The target is a putative methylated DNA-protein cysteine methyltransferase from Gammaproteobacteria, possibly a single domain of it, with the sequence: MNDSQKIYQVLHSIPKGRLCSYGEVAKLAGLPGKARWVGKLLSQLPADSKLPWFRVINAQGKISFPPGSESHSRQLNHLIEEGSADHQGKILWRECRWC

The starting binder is a nanobody with the sequence: QVQLVESGGGLVQAGGSLRLSCAASGSDQSFLLDGWYRQAPGKQRELVATILPNGRTMYADSVKGRFTISRDNAKNTVYLQMNSLKPEDTAVYYCRHHELNVDDVSAYWGQGTQVTVSS

Structure prediction before any mutation:
């Protein structure tokens, strides 16, 4: 299994309503220190990918896309729908961390 | 083509134990038997236990301390040891296999094995 497939397995394992950081995904994939590569890999997925890319945020509990951007809004809407962000758009990082 | 066969389910009294097995066959490229899920009637399928690529095991809170996931790579088999069973554990238990090709991860499921825990 190549390194991309390890990352995809971790993504697919994150339960609905739970969150991980890029660094945590890399660590769980057996690729410690590869957080930037995880971010690059996820950015290459189509927006309608079946992989739950939106469950990955930065270590500060924030979406990495610029605030106000279309990509930021799309990811935030996914988190609201799953209950990992509240209706005002506050990401419930401490409550929803999986790892 | 991968075939998944779950076994080890059955009827057991509360407090009892069962050991589930999942074997993959029909592929020399079985990437990962990595987890157990369960589905009770009228409920969504939920994660019970998984083994991640770094070897870490993760469990649902409801089963921690009672269930243990393990893997035998030589046999391409994943096990779920279920101890101190409760009626709430009654469900169909599924193992999961990932086939990791193309641009997406395709998860494959076995047919499931029924676990029924009587009070």
């Amino acid at each position: 299994m190549n390194d991309s497939q390890k990352i995809y397995q971790v993504l697919h394992s994150i339960p609905k309503g739970r969150l991980c950081s890029y660094g945590e995904v890399a660590k769980l994939a057996g690729l410690p220190g590869k957080a930037r590569w995880v971010g690059k890999l996820l950015s290459q997925l189509p927006a309608d990918s079946k992989l739950p890319w939106f469950r990955v945020i930065n270590a500060q509990g924030k979406i990495s896309f610029p605030p106000g951007s279309e990509s930021h809004s799309r990811q935030l809407n996914h988190l609201i729908e799953e209950g990992s962000a509240d209706h005002q758009g506050k990401i419930l990082w401490r409550e929803c961390r999986w790892c | 083509q991968v075939q998944l066969v779950e076994s080890g389910g059955g009827l057991v009294q509360a407090g009892g134990s069962l050991r589930l097995s999942c074997a993959a066959s029909g592929s020399d490229q079985s990437f990962l038997l990595d987890g157990w899920y369960r589905q009770a009637p009228g409920k969504q399928r939920e994660l019970v236990a998984t083994i991640l690529p770094n070897g870490r095991t993760m469990y649902a809170d409801s089963v921690k301390g009672r269930f243990t996931i393990s893997r035998d790579n030589a046999k391409n088999t994943v096990y779920l040891q279920m101890n101190s069973l409760k009626p709430e554990d009654t469900a169909v238990y599924y193992c999961r296999h990932h086939e990791l090709n193309v641009d997406d991860v395709s998860a494959y499921w076995g047919q499931g094995t029924q676990v029924t825990v009587s009070s």

The site comprises helical stretches of the target around Gln5 to Ser13 and Lys27 to Ala29, with loop residues including Met1, Leu51 and Trp98. The nanobody meets it mainly through its CDR2 and CDR3 loops. Numbering is sequential along each chain and follows no antibody scheme. All structures and binding effects described here are computed, with none measured.

The first mutant combines Asn54Asp and Asp104Thr. Binder Asn54, in CDR2, hydrogen-bonds to the backbones of target Lys27 and Leu28 and rests against Leu28, while binder Asp104, in CDR3, only grazes target Lys50 and Leu51. The pair is predicted to weaken binding greatly, and no reliable complex emerges. Aspartate lacks the amide that can donate a hydrogen bond to a backbone carbonyl, a possible cause that cannot be separated from the other edit.

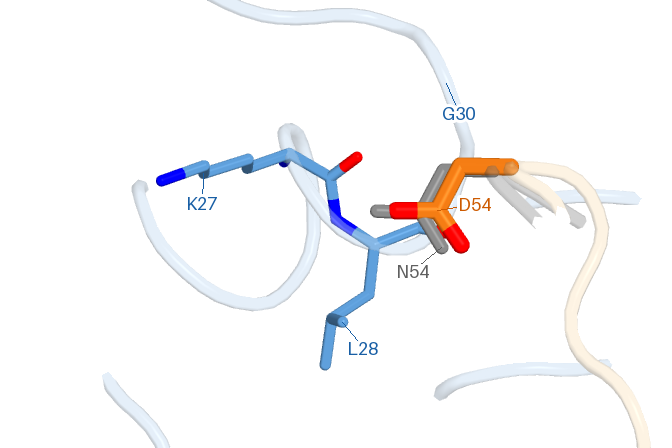
Asn54Asp near target Lys27, Leu28 and Gly30, with the old side chain gray, the new one orange and target residues blue. Only one of the repeated predictions is pictured each time, with dashes for its possible hydrogen bonds; the text follows the consensus of the predictions, so the two can differ.

The next mutant carries Pro53Asp, Asn54Glu and Val105Arg. Beside Asn54, binder Pro53 nestles among target Met1, Lys6, Gln9, Val10 and Ala29, and in CDR3, Val105 lies against target Tyr8 and Leu51. This is expected to be a much weaker binder. Its placement is uncertain, but putting charges into closely packed positions probably carries a high cost in lost hydration.

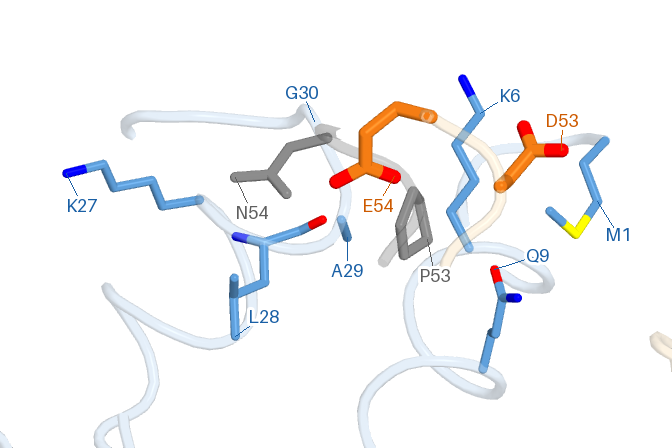
Pro53Asp and Asn54Glu near target Met1, Lys6, Gln9 and Lys27 to Gly30.

Pro53Met, Arg56Glu and Arg96Asn alter the same proline, a CDR2 arginine that skims target Leu28, and a CDR3 arginine that hydrogen-bonds to target Ser13. Together they are predicted to diminish binding sharply, leaving no dependable pose. Methionine may fit the proline's niche poorly, and asparagine may be too short to reach Ser13.

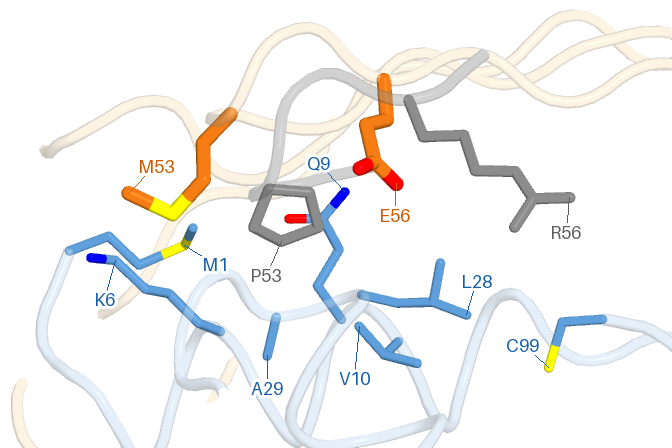
Pro53Met and Arg56Glu, overlaid on the earlier pose, near target Met1, Lys6, Gln9, Val10, Leu28 and Ala29.

Another mutant pairs Ile51Thr with Val105Ser. Binder Ile51 hydrogen-bonds through its backbone to target Gln9, and Val105 covers target Tyr8 and Leu51. The edits are predicted to boost binding, and this becomes the best design so far. Thr51 keeps the backbone bond, while Ser105 only brushes target His12 and Lys50. Binder Asn54 gains contact with target Lys27, and Arg96 bonds to the backbone of target His12. A small repositioning of the loops may explain the gain, though neither edit can be credited alone.

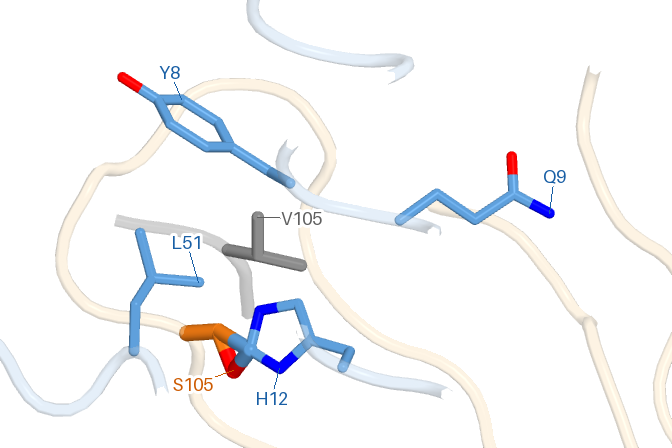
Val105Ser near target Tyr8, Gln9, His12 and Leu51.

On this new background come Asn54His, Arg96Pro and Val102Thr. The binder's Asn54 holds target Lys27 and Leu28, Arg96 engages target His12, and Val102 lightly touches target Tyr8 and Leu51. A far weaker binder is expected, and the model finds no convincing arrangement. Proline cannot reproduce the arginine's hydrogen bond and may distort the base of CDR3, while histidine may crowd position 54.

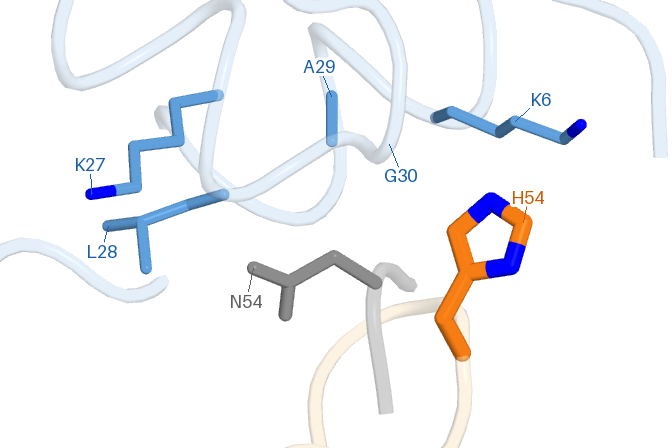
Asn54His near target Lys6 and Lys27 to Gly30.

Asn54Gln lengthens the binder side chain at target Lys27 and Leu28, and Leu100Asp replaces a CDR3 leucine that contacts target Met1 and Gln5. The combination is predicted to weaken binding severely, with no trustworthy pose. Glutamine keeps the amide but may carry it past its partner, and aspartate puts a charge where a nonpolar contact was.

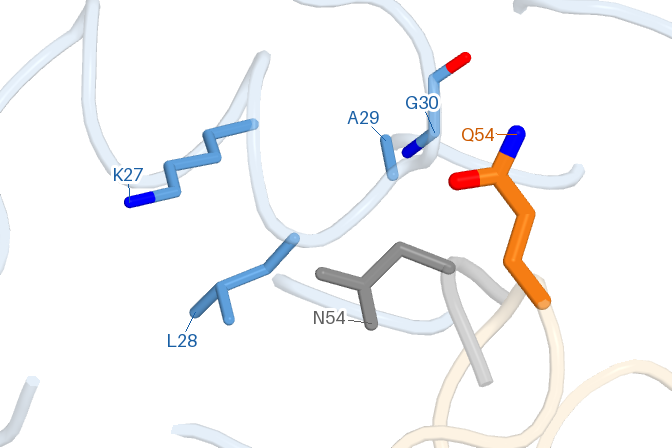
Asn54Gln, overlaid on the earlier pose, near target Lys27 to Gly30.

Pro53Tyr alone changes the binder residue enclosed by target Met1, Lys6, Gln9, Val10 and Ala29. It is predicted to diminish binding greatly, and the complex is no longer well defined. The niche probably cannot take a large aromatic ring, and CDR2 also loses the backbone restraint that proline supplies.

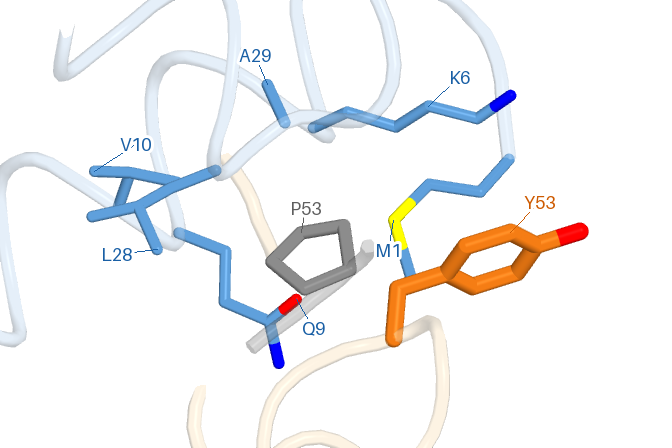
Pro53Tyr among target Met1, Lys6, Gln9, Val10, Leu28 and Ala29.

Ser105Met, also a single edit, replaces the binder serine that has only glancing contact with target His12 and Lys50. It is predicted to strengthen binding and is kept in the best design so far. Met105 lies against target Met1, Gln5 and Tyr8, and its backbone hydrogen-bonds to target His12. Binder Arg96 gains a bond to target Ser13, and the backbone of Asp104 gains one to His12. The long, flexible, nonpolar side chain likely covers helix surface that serine cannot reach.

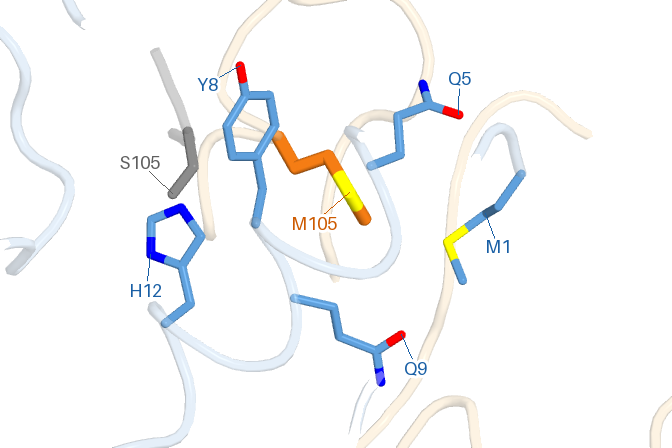
Ser105Met, with the old binder overlaid on the new pose, near target Met1, Gln5, Tyr8, Gln9 and His12.

The following mutant adds Asp34Tyr, Leu52Gly and Met58Phe. Binder Asp34, in CDR1, sits at the edge of target Gln9 and Ser13. In CDR2, Leu52 contacts target Leu28 and Trp98, and Met58 also leans on that tryptophan. The result is expected to be a much weaker binder, without a credible pose. Glycine removes a side chain from a hydrophobic patch, and the new aromatic rings may clash, but their shares are unresolved.

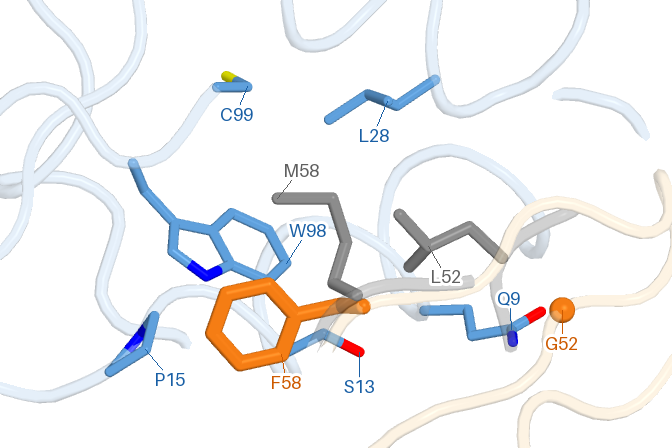
Leu52Gly and Met58Phe, overlaid on the earlier pose, near target Gln9, Ser13, Pro15, Leu28 and Trp98.

Thr50His changes a CDR2 residue that rests against target Trp98. This edit is predicted to weaken binding greatly. His50 still touches Trp98, and binder Leu100 and Met105 add contacts with target Gln5 and Leu51, respectively. However, binder Arg96 loses its hydrogen bonds to target His12 and Ser13, and Asp104 loses its bond to His12. The bulkier ring may shift the nanobody enough to break these bonds.

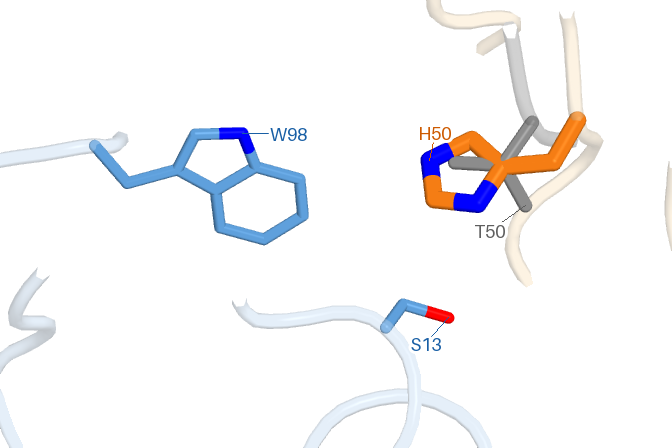
Thr50His near target Ser13 and Trp98.

Thr50Trp revisits that contact with target Trp98, together with Asn54Leu at the binder's link to target Lys27 and Leu28. Binding is predicted to diminish steeply, and no pose is well supported. Tryptophan is consistent with crowding at position 50, while leucine cannot make the asparagine's side-chain hydrogen bond.

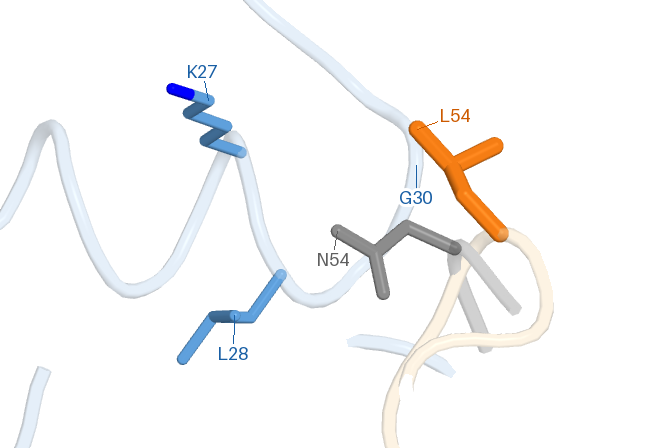
Asn54Leu, overlaid on the earlier pose, near target Lys27, Leu28 and Gly30.

His98Glu replaces the CDR3 histidine that lies against target His12. The mutant is expected to be a far weaker binder. Glu98 keeps that contact and hydrogen-bonds to His12, and binder Met105 reaches target Leu51. Yet binder Leu32 and Pro53 lose target Met1, and Arg96 loses its bond to target Ser13. A carboxylate may be costly to bury here, although the contacts do not fully explain so large a drop.

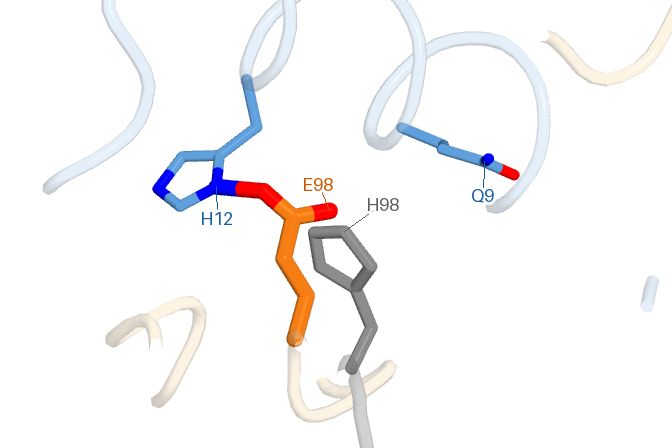
His98Glu near target Gln9 and His12.

Asp34Thr, Asn54Ser and Asp104Ser are then combined. Binder Asp34 borders target Gln9 and Ser13, Asn54 bonds to target Lys27 and Leu28, and Asp104 contacts target Leu51 and bonds through its backbone to His12. Predicted binding is essentially unchanged, and the edits are not kept. Thr34 settles against Gln9, Ser54 redirects its side-chain bond to the Leu28 backbone, and Ser104 retains the His12 bond. Elsewhere some contacts go, including that of binder Arg96 with Ser13, while Arg56 gains Leu28. Small polar residues appear to be workable substitutes in this combination.

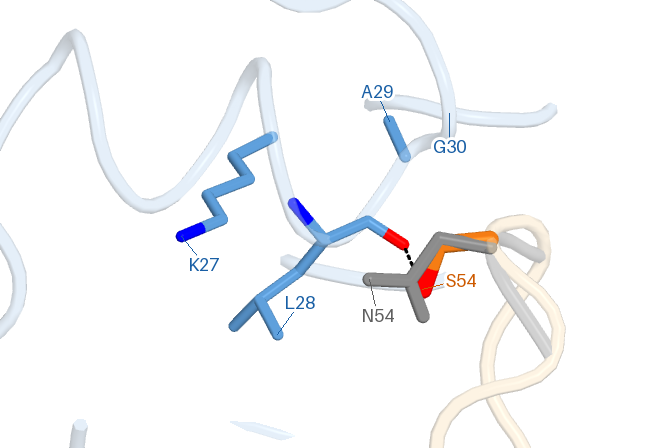
Asn54Ser near target Lys27 to Gly30.

Asn54Gly and Met105Pro replace the binder side chains that engage target Lys27 and Leu28 in CDR2 and target Met1, Gln5 and Tyr8 in CDR3. They are predicted to weaken binding. Gly54 retains only the backbone bond with Leu28. Pro105 touches target Tyr8 and Leu51 and still bonds to His12, but no longer reaches Met1 or Gln5. Binder His98 gains a bond to His12, while Pro53 loses target Val10 and Asp104 loses His12 and Leu51. Reduced coverage in both loops is a likely cause.

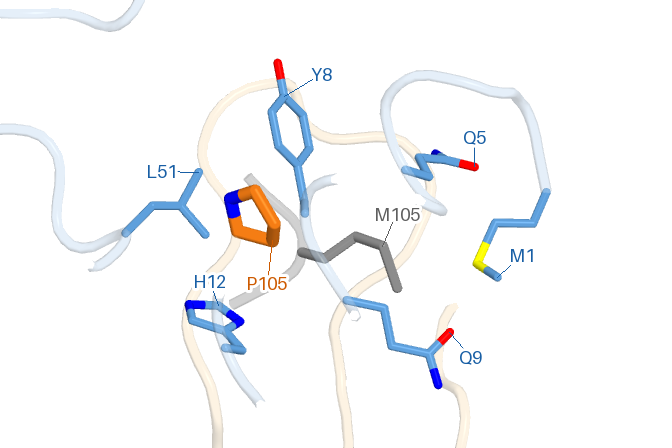
Met105Pro near target Met1, Gln5, Tyr8, Gln9, His12 and Leu51.

Asp34Leu alone alters the binder residue on the fringe of target Gln9 and Ser13. It is expected to give a weaker binder. Leu34 makes no lasting target contact, nearby Leu32 loses target Met1 and Gln9, and Arg96 loses its bond to the target His12 backbone. Binder Val102 and Met105 gain contacts with target Tyr8 and His12, respectively, apparently without compensating. Since threonine was tolerated in combination, position 34 may need a small polar residue to support its neighbors.

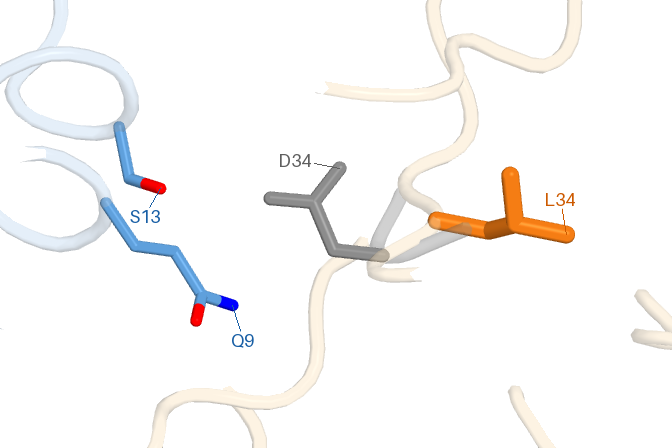
Asp34Leu near target Gln9 and Ser13.

A further mutant carries Arg56Thr, Asn101Leu and Ser106Val. Binder Arg56 skims target Leu28, and the two CDR3 residues have no persistent contact with the target. The set is predicted to boost binding and becomes the best design so far. Thr56 sits against Leu28, Leu101 just reaches target Gln5, and Val106 stays clear. CDR3 contacts also shift: His98 bonds to target His12, Leu100 trades its backbone bond to Gln5 for packing, and Asp103 meets target Pro46, while Asp104 gives up target His12 and Leu51. Threonine's compact, methyl-bearing side chain may suit Leu28, but the gain belongs to the edits jointly.

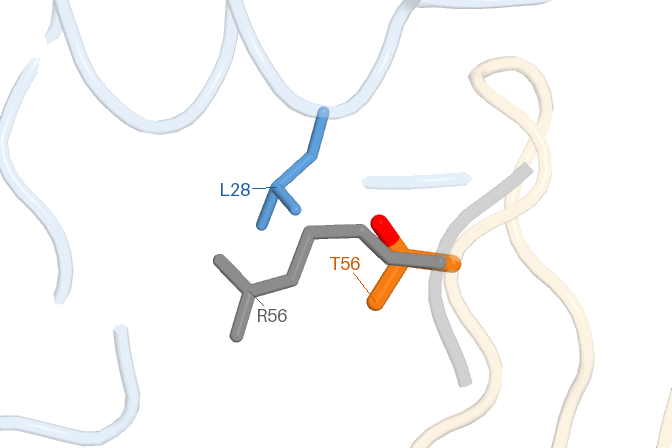
Arg56Thr beside target Leu28.

Pro53Leu changes the binder proline seated among target Met1, Lys6, Gln9, Val10 and Ala29. It is predicted to diminish binding greatly. Leu53 contacts target Met1, Gln5, Lys6 and Gln9, with a backbone bond to Gln9, but misses Val10 and Ala29. Binder Leu52 loses target Trp98, and Asn54 exchanges its original hydrogen bonds for a different one to the target Leu28 backbone. Even a nonpolar replacement seems to unseat CDR2, suggesting that proline's compact shape and rigidity matter.

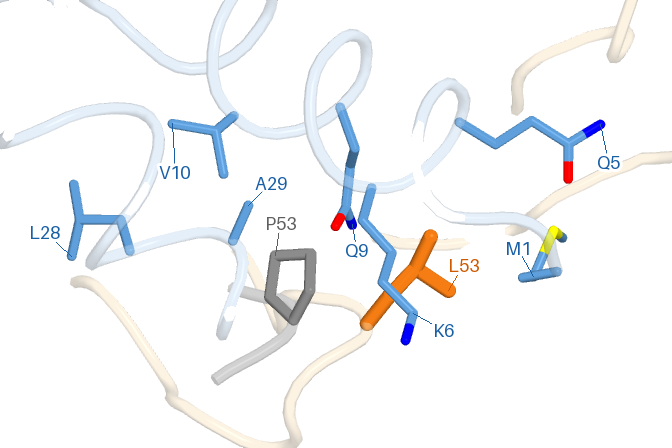
Pro53Leu among target Met1, Gln5, Lys6, Gln9, Val10, Leu28 and Ala29.

The best design overall carries Ile51Thr, Arg56Thr, Asn101Leu, Val105Met (reached by way of serine) and Ser106Val. It is expected to be a much stronger binder than the starting nanobody, and its interface is modelled with confidence. Its sequence is: QVQLVESGGGLVQAGGSLRLSCAASGSDQSFLLDGWYRQAPGKQRELVATTLPNGTTMYADSVKGRFTISRDNAKNTVYLQMNSLKPEDTAVYYCRHHELLVDDMVAYWGQGTQVTVSS

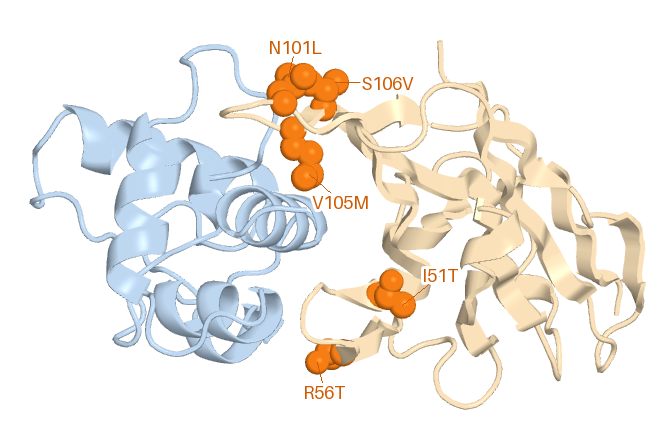
The final complex, with the target pale blue, the binder pale orange and side chains that differ from the start as orange spheres.

Against this target, the predictions favor a compact CDR2 with Pro53 seated among target Met1, Lys6, Gln9, Val10 and Ala29. Binder position 54 is best served by a small hydrogen-bond donor facing the target's Lys27 and Leu28 backbone, either asparagine or possibly serine, although it was never edited alone. Nonpolar Leu52 and Met58 cover target Trp98, and Leu52 and Thr56 cover target Leu28. In CDR3, the predictions favor Arg96 and His98 at target His12, Leu100 at target Met1 and Gln5, and a long nonpolar side chain at position 105 along target Gln5, Tyr8, Gln9 and Leu51. At the rim of the final model, binder Leu32 meets target Met1 and Gln9, framework Gln44 and Leu47 meet target Lys16 and Pro15, and Asp103 and Asp104 reach the target's Pro46 to Ser49 loop.

The predictions argue against larger side chains at binder positions 50 and 53, glutamate at 98 and leucine at 34. Less certainly, because the evidence comes from combined edits, they also disfavor charge or bulk at 54, charge at 100, and loss of the Leu52 or Arg96 side chain.